# Substitutions in a minibinder against an HTH araC/xylS-type domain-containing protein

A tryptophan on a strand, near helical alanines and arginines, marked the site on the target, an HTH araC/xylS-type domain-containing protein. All complexes were modelled, and the binding outcomes drawn from them were predictions rather than measurements.

Target: MAEHRYQSWMRYFTPGPVHHRLGLVCLGVGMQHGALPPVGPRTLDHHVAVVISAGRGWCTHPDDTRGRRHEVVAPALLWITPGVPHHFGADPVEGWDESFVDFTGSAVTAYTELGCIEPGRPLVPLTDAGPARAAIARVARAARPGNPLLEIEAAAAVHELLVALRRARADTTADGAPVLEALARDAFLPLSVAEHAARHGMTAAELRTAVRRSAGCSPKDYLLGIRLGRAKELLAGTDLPVSTVARRVGYDDPAYFSRLFTRRVGTPPVQFRAAQSRKVPGGYTSRVPDPGRPPRVPPAR

Starting 78-residue minibinder: MAKKVELTLETVKKEIKKQNPSASDKQVEKLAKIILKEMKENGSLFGSSDGPSSEDMSIEQQIFFMVFIESEDLPKLS

The predicted pose of the binder on its target:
């Protein structure tokens, strides 16, 4: 009879209906260290993210009818997907360090579309488990006894965890962050998608693929979001003419810009500016304050 | 014989090094003192008061948990 030597801590929760409307809820959190007993084969009705931060073990893939064990070497992420059998374990001699969060919610669909949750990928290599483990620790911190905001803090921490896991994946570093940074840097240049791609040594098709994997949208939509965000800042914070704002954010035709802004933002640029103004007696300006100067706060009378 | 983990500065330091093998001895000492003080002042935080419960934490589990959630602060300790 082999003794399994391990340390463990875990907590489970039953969020209420209002908590579920936050988009994600935490159902449980824990951490374990050592030569843990195997888990499964079994299914759950919710998601679990399991981060392996040290050591080694094995997992089986749900579509392998022979139950073949694949090696898991830290740092790694194991996904448990609702209704999909899972089966894994730590090496019985070396063991492993695992931490996990059980979660569910209506936002899972969106995070899956954005590539943060990967239901068809039970084992994901990580570049560094540290940030992911720290994010799970923040979920665990919400679970301290006597925390009246537990469900709210845990929910917020699960949203953050999914972002941290996305950053920690080895293949995300290869696929996209430099491309998104480069596009954001060039966003206000009047370039076509093809011209953007060429500046970075890519075909238009390669750029579309990279941006979809990283941002969940087309390059055109990604650039539009950046341009309209800057346009809003200029409209709210300066008195620049709308035609000047349009050119600064990459549009040669102010009428086209105004129609596009209205369609996507829901109000014309002139009306957007007027709604953002902080008018007071004595002529207070609507400029965004210089970070190195104190803002002027007009009297509320 | 089962070995009982006691709440001491040394047992907390040992767990910090286990979870954070790259932490300096100075960082480990500072964090261990913070955790030990907190656990001694708030020892009942982890127990269920509703009778026998699987939710009660042993001292070893409390040390394990406290080190896990507080290790994010190690880089700030110098």
């Amino acid at each position: 009879m082999a003794e399994h030597r391990y340390q463990s801590w875990m907590r489970y929760f039953t969020p209420g209906p209002v908590h579920h409307r936050l988009g994600l809820v935490c159902l449980g959190v824990g951490m374990q260290h050592g030569a843990l007993p195997p888990v499964g084969p079994r299914t759950l009705d919710h998601h679990v993210a399991v981060v392996i931060s040290a050591g080694r073990g094995w997992c089986t893939h749900p579509d392998d009818t022979r139950g073949r064990r694949h090696e898991v070497v830290a740092p790694a992420l194991l996904w448990i997907t609702p209704g999909v059998p899972h089966h894994f374990g730590a090496d019985p001699v070396e063991g492993w360090d695992e931490s996990f969060v059980d979660f569910t919610g209506s936002a899972v669909t969106a995070y899956t579309e954005l590539g943060c949750i990967e239901p068809g990928r039970p084992l994901v290599p990580l570049t560094d488990a540290g940030p992911a483990r720290a994010a799970i620790a923040r979920v665990a911190r919400a679970a301290r006894p006597g925390n009246p905001l537990l469900e709210i803090e845990a929910a917020a921490a699960v949203h953050e965890l999914l972002v941290a896991l996305r950053r920690a994946r080895a293949d995300t570093t290869a696929d996209g962050a430099p491309v998104l940074e480069a596009l954001a840097r060039d966003a206000f240049l009047p370039l076509s998608v093809a011209e953007h791609a060429a500046r970075h040594g890519m075909t238009a098709a390669e750029l579309r693929t990279a941006v979809r994997r990283s941002a969940g949208c087309s390059p055109k939509d990604y650039l539009l979001g950046i341009r309209l965000g800057r346009a809003k800042e200029l409209l709210a914070g300066t008195d620049l003419p709308v035609s000047t704002v349009a050119r600064r954010v990459g549009y040669d035709d102010p009428a086209y810009f105004s129609r596009l802004f209205t369609r996507r933002v829901g109000t014309p640029p002139v009306q957007f500016r007027a709604a953002q103004s902080r008018k007071v007696p004595g002529g207070y300006t609507s400029r965004v304050p210089d970070p190195g100067r104190p803002p002027r706060v007009p009297p509320a009378r | 014989m089962a070995k009982k983990v006691e709440l001491t500065l040394e047992t907390v330091k040992k767990e910090i090094k286990k979870q954070n093998p790259s932490a300096s001895d100075k960082q480990v000492e500072k964090l261990a003192k913070i955790i030990l003080k907190e656990m001694k002042e708030n020892g009942s935080l982890f127990g269920s008061s509703d009778g026998p419960s699987s939710e009660d934490m042993s001292i070893e589990q409390q040390i394990f948990f406290m080190v896990f959630i507080e290790s994010e602060d190690l880089p700030k300790l110098s």

Each mutant was built on the running best, initially the starting design. Substitutions were always in the binder and were carried forward only where stated.

## 1. I69→L/E70→N

In helix 3, I69 lay against target A140, R141 and R144, its backbone hydrogen-bonded to R141, while E70 formed a salt bridge with that arginine. Judged against the running best, the pair conferred diminished predicted binding. No reliable pose emerged. Either the lost charge or the altered branching could have been responsible.

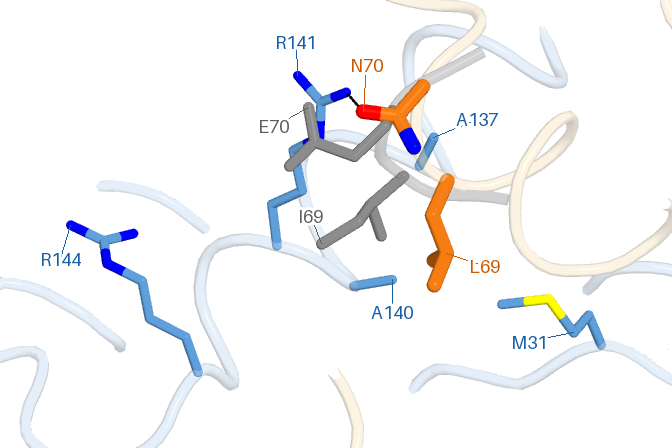
I69→L/E70→N near target A140, R141 and R144, with old side chains gray, new ones orange and target residues blue. Dashes in these pictures mark polar contacts in a single prediction; the text counts only contacts that most of the models share.

## 2. I69→F

Here I69 alone was replaced, beside target A140, R141 and R144. In the modelled complex, I69→F was an affinity-reducing change. The mutant could not be placed confidently; a rigid ring may have fitted poorly where isoleucine had sat.

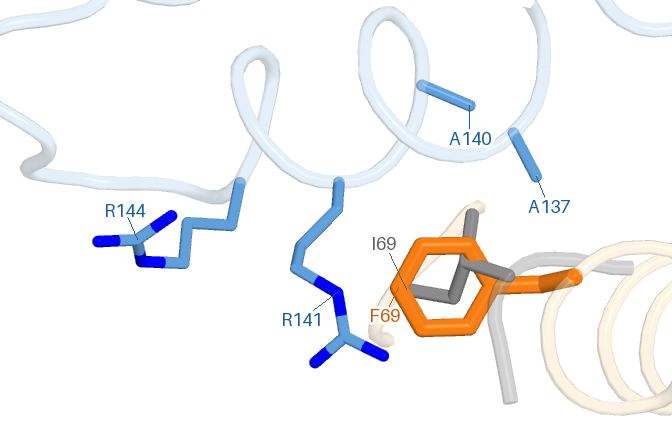
I69→F beside target A137, A140, R141 and R144.

## 3. E55→A/M57→F

In the loop before helix 3, E55 had no persistent target contact, whereas M57 touched target W9. With both substitutions, the target was predicted to find the binder a looser partner. The pose was uncertain, so contacts could not explain the loss or assign it to either substitution.

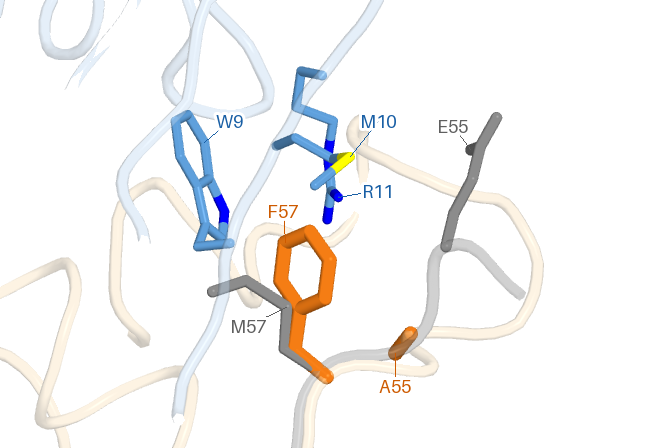
E55→A/M57→F laid onto the earlier pose, with target W9, M10 and R11.

## 4. F65→D

F65 in helix 3 rested against target W9, A140 and R144. Aspartate within this binding region disfavored predicted binding. No dependable pose remained, plausibly because a short, charged side chain could not replace aromatic packing and was costly to bury.

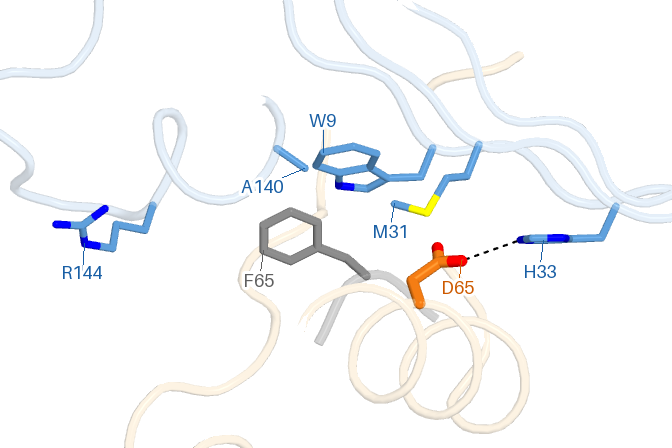
F65→D among target W9, A140 and R144.

## 5. F65→Y

The same ring, amid target W9, A140 and R144, received a hydroxyl. Relative to the running best, F65→Y conferred improved computed binding and was carried forward. Y65 contacted target W9, M31 and A140 and hydrogen-bonded to the backbone of A140 and R144. Tyrosine probably preserved the aromatic packing while adding a polar anchor.

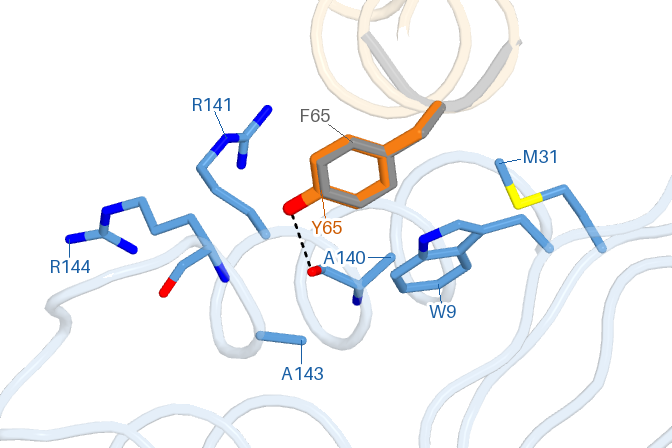
F65→Y among target W9, M31, A140 and R144.

## 6. E72→W

E72 in helix 3 touched target A134 and formed a salt bridge with R138. For the modelled complex, E72→W was a strongly affinity-reducing change. The binder's placement became unreliable. Losing the charge pair, adding a bulky indole, or both could account for this.

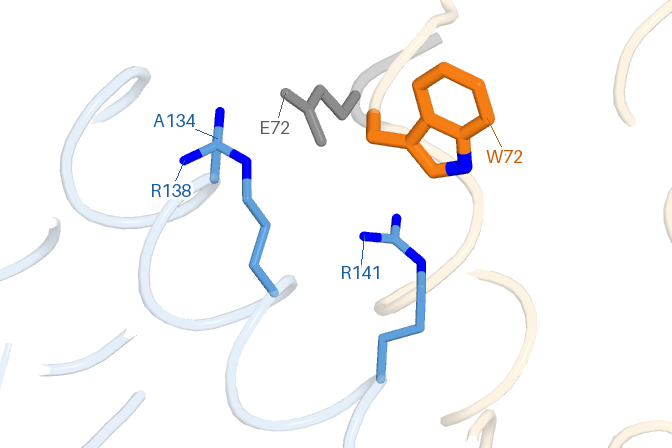
E72→W laid onto the earlier pose, with target A134, R138 and R141.

## 7. F46→D

The binder's loop residue F46 leaned on target P145. With F46→D introduced, the target was expected to find the binder a looser partner. D46 made no lasting target contact, suggesting that a carboxylate could not reproduce the nonpolar contact between phenyl and proline rings.

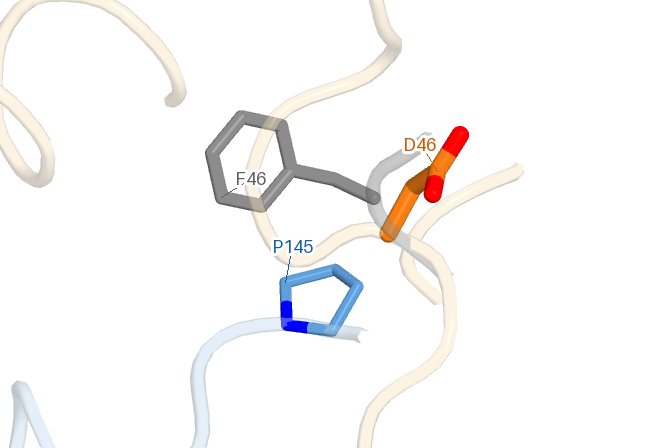
F46→D beside target P145.

## 8. K18→R

K18 in helix 1 hydrogen-bonded to target Q7 and lay against H33. K18→R in this region favored predicted binding and was retained. R18 kept the packing against target H33, hydrogen-bonded to it instead of Q7, and formed a salt bridge with D97. Elsewhere, binder E60 gained packing against target Q7, while binder F46 left target P145. The broad guanidinium group probably helped by engaging histidine and aspartate together.

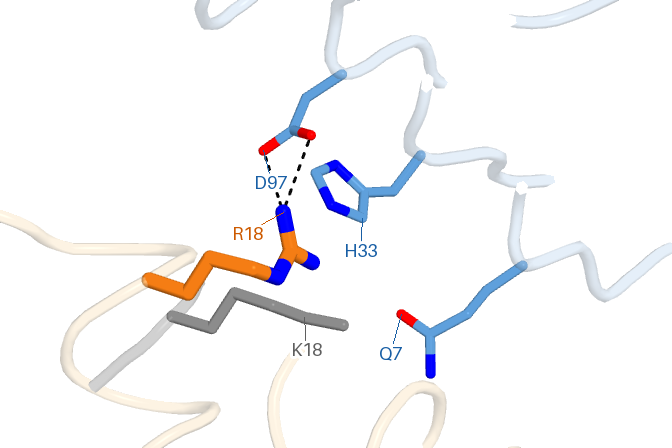
K18→R with target Q7, H33 and D97.

## 9. T11→D

T11 in helix 1 had no consistent contact with the target. Compared with the running best, T11→D conferred essentially no change in predicted binding and was not kept. D11 was likewise unengaged, which probably explained the result, although binder E60 lost its packing against target Q7.

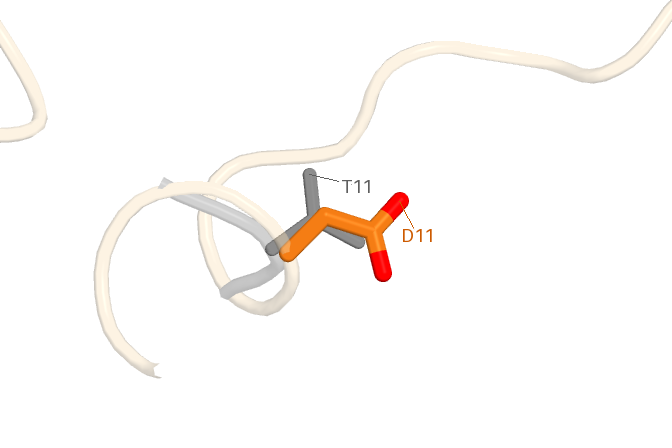
T11→D, with no target residue near enough to draw.

## 10. F64→L/I69→N

In helix 3, F64 contacted target Q7, S8, M31, Q32 and H33, and I69 contacted target A140 and R141. In the computed complex, this double mutant was strongly affinity-reducing. It had no trustworthy pose. A polar amide may have suited the nonpolar contact at position 69 poorly, but its effect could not be separated from that of L64.

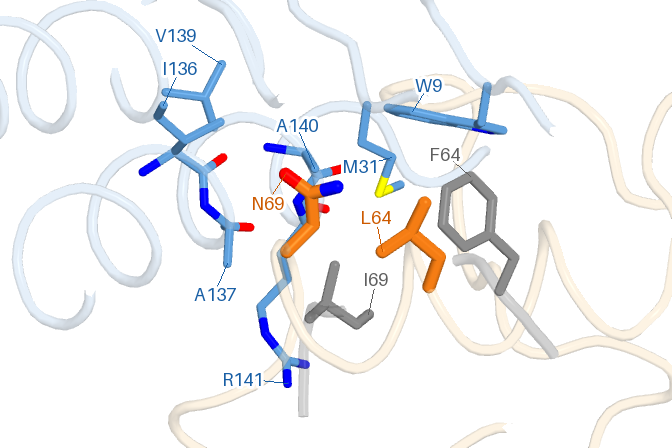
F64→L/I69→N laid onto the earlier pose, with target W9, M31, A140 and R141.

## 11. I69→Y

I69, still against target A140 and R141, was changed to tyrosine. The target was predicted to find this mutant a far looser partner. No confident placement was obtained. Together with the other mutants at this position, the result suggested a preference for isoleucine's compact, β-branched, nonpolar shape.

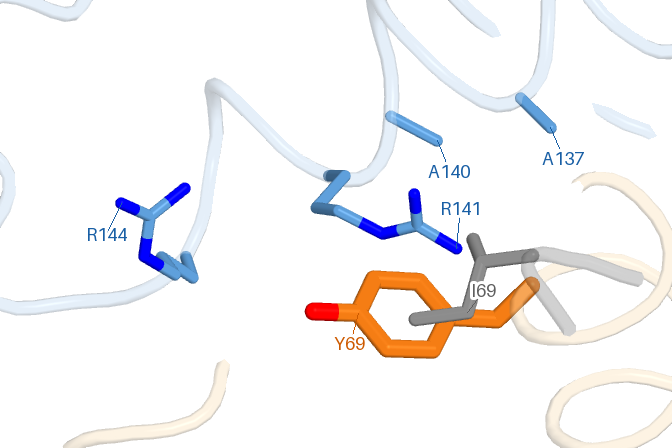
I69→Y beside target A137, A140, R141 and R144.

## 12. P52→K/F64→M

Loop residue P52 lacked a stable target contact, while F64 lay across target Q7, S8 and M31 through H33. Together, the substitutions favored modelled binding, and both were carried forward. K52 found no steady partner, and M64 touched target Q7, W9 and M31. Binder Q19, L45 and Q61 gained packing against target M31, P145 and W9, respectively, while binder Y65 lost target M31. Flexible methionine may have let neighboring side chains settle, although removing the loop proline could also have contributed.

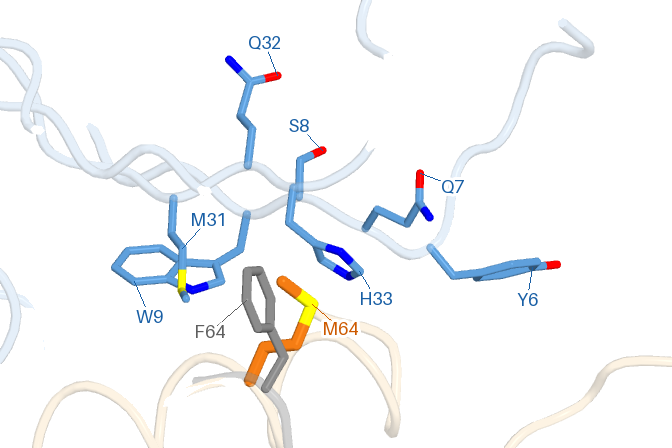
F64→M among target Q7, W9, M31 and H33.

## 13. T11→D

T11, still without a regular target contact, was replaced again in the updated running best. Against that design, T11→D conferred no appreciable change in computed binding and was set aside. Binder M64 gained contact with target H33, but D11 stayed unengaged, consistent with a position outside the interface.

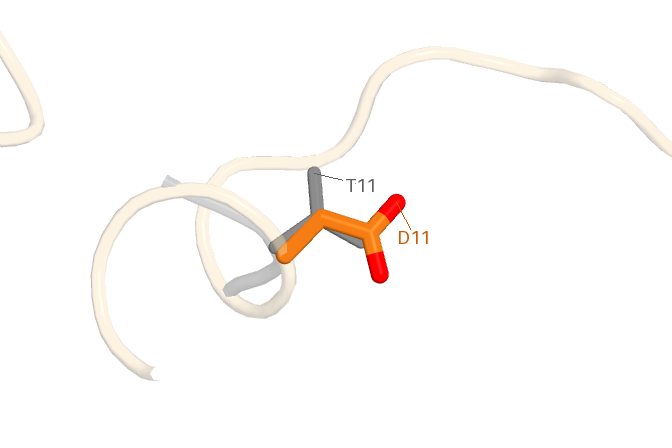
T11→D, with no target residue within drawing range.

## 14. V12→I/M66→F

Neither V12 in helix 1 nor M66 in helix 3 contacted the target persistently. For the modelled complex, the pair was an affinity-enhancing change and was retained. Neither new residue engaged the target steadily, but the pose shifted. Binder F46 met target R144, and binder D50 gained a salt bridge with target R11 and packing against P145. Binder Q19 lost its backbone hydrogen bond to target R133, and binder L45 and M57 left target P145 and W9, respectively. Repacking within the binder may have repositioned its loop, though neither substitution was tested alone.

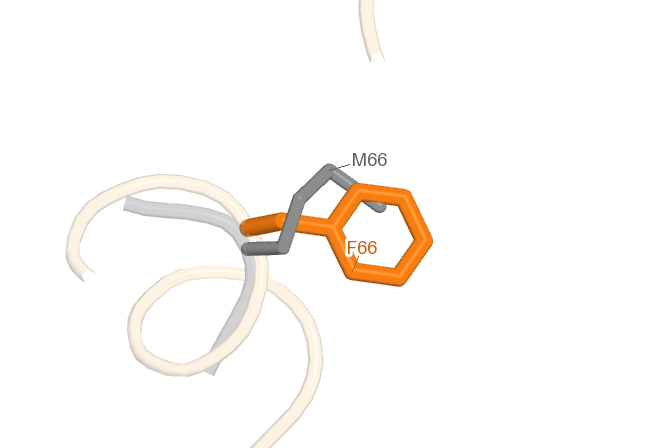
M66→F, with no target residue close enough to show.

## Final design and target preferences

The overall best combined V12→I/K18→R/P52→K/F64→M/F65→Y/M66→F. It had a confidently modelled interface and was predicted to bind far better than the starting design.

Final sequence: MAKKVELTLETIKKEIKRQNPSASDKQVEKLAKIILKEMKENGSLFGSSDGKSSEDMSIEQQIMYFVFIESEDLPKLS

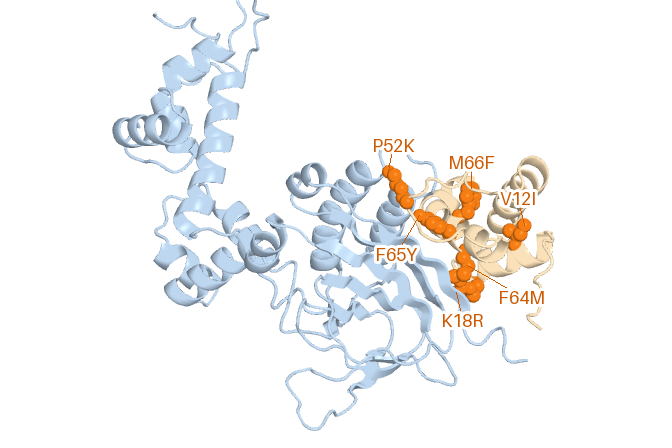
The final complex, with the target pale blue, the binder pale orange and side chains differing from the start as orange spheres.

The predictions favored a largely nonpolar face on binder helix 3. M64 lay against target W9 and M31, and Y65 combined aromatic packing with hydrogen bonds to the target backbone at A140, A143 and R144. Binder F68, never varied, spanned the target's strands and helix, while compact I69 fitted against target A140 and R141.

Around this core, the models favored complementary charges. Binder R18 paired with target D97, binder E70 and D73 with target R141, and binder E72 with target R138. In the final loop, binder D50 and K52 paired with target R11 and E151, respectively, and aromatic F46 covered target R144 and P145. Most of these charge pairs were not tested individually.

The predictions argued against aspartate at binder positions 46 and 65, aromatic rings at 69, and tryptophan in place of the acid at 72. They favored modest substitutions that kept nonpolar packing while adding polar contacts at its edges.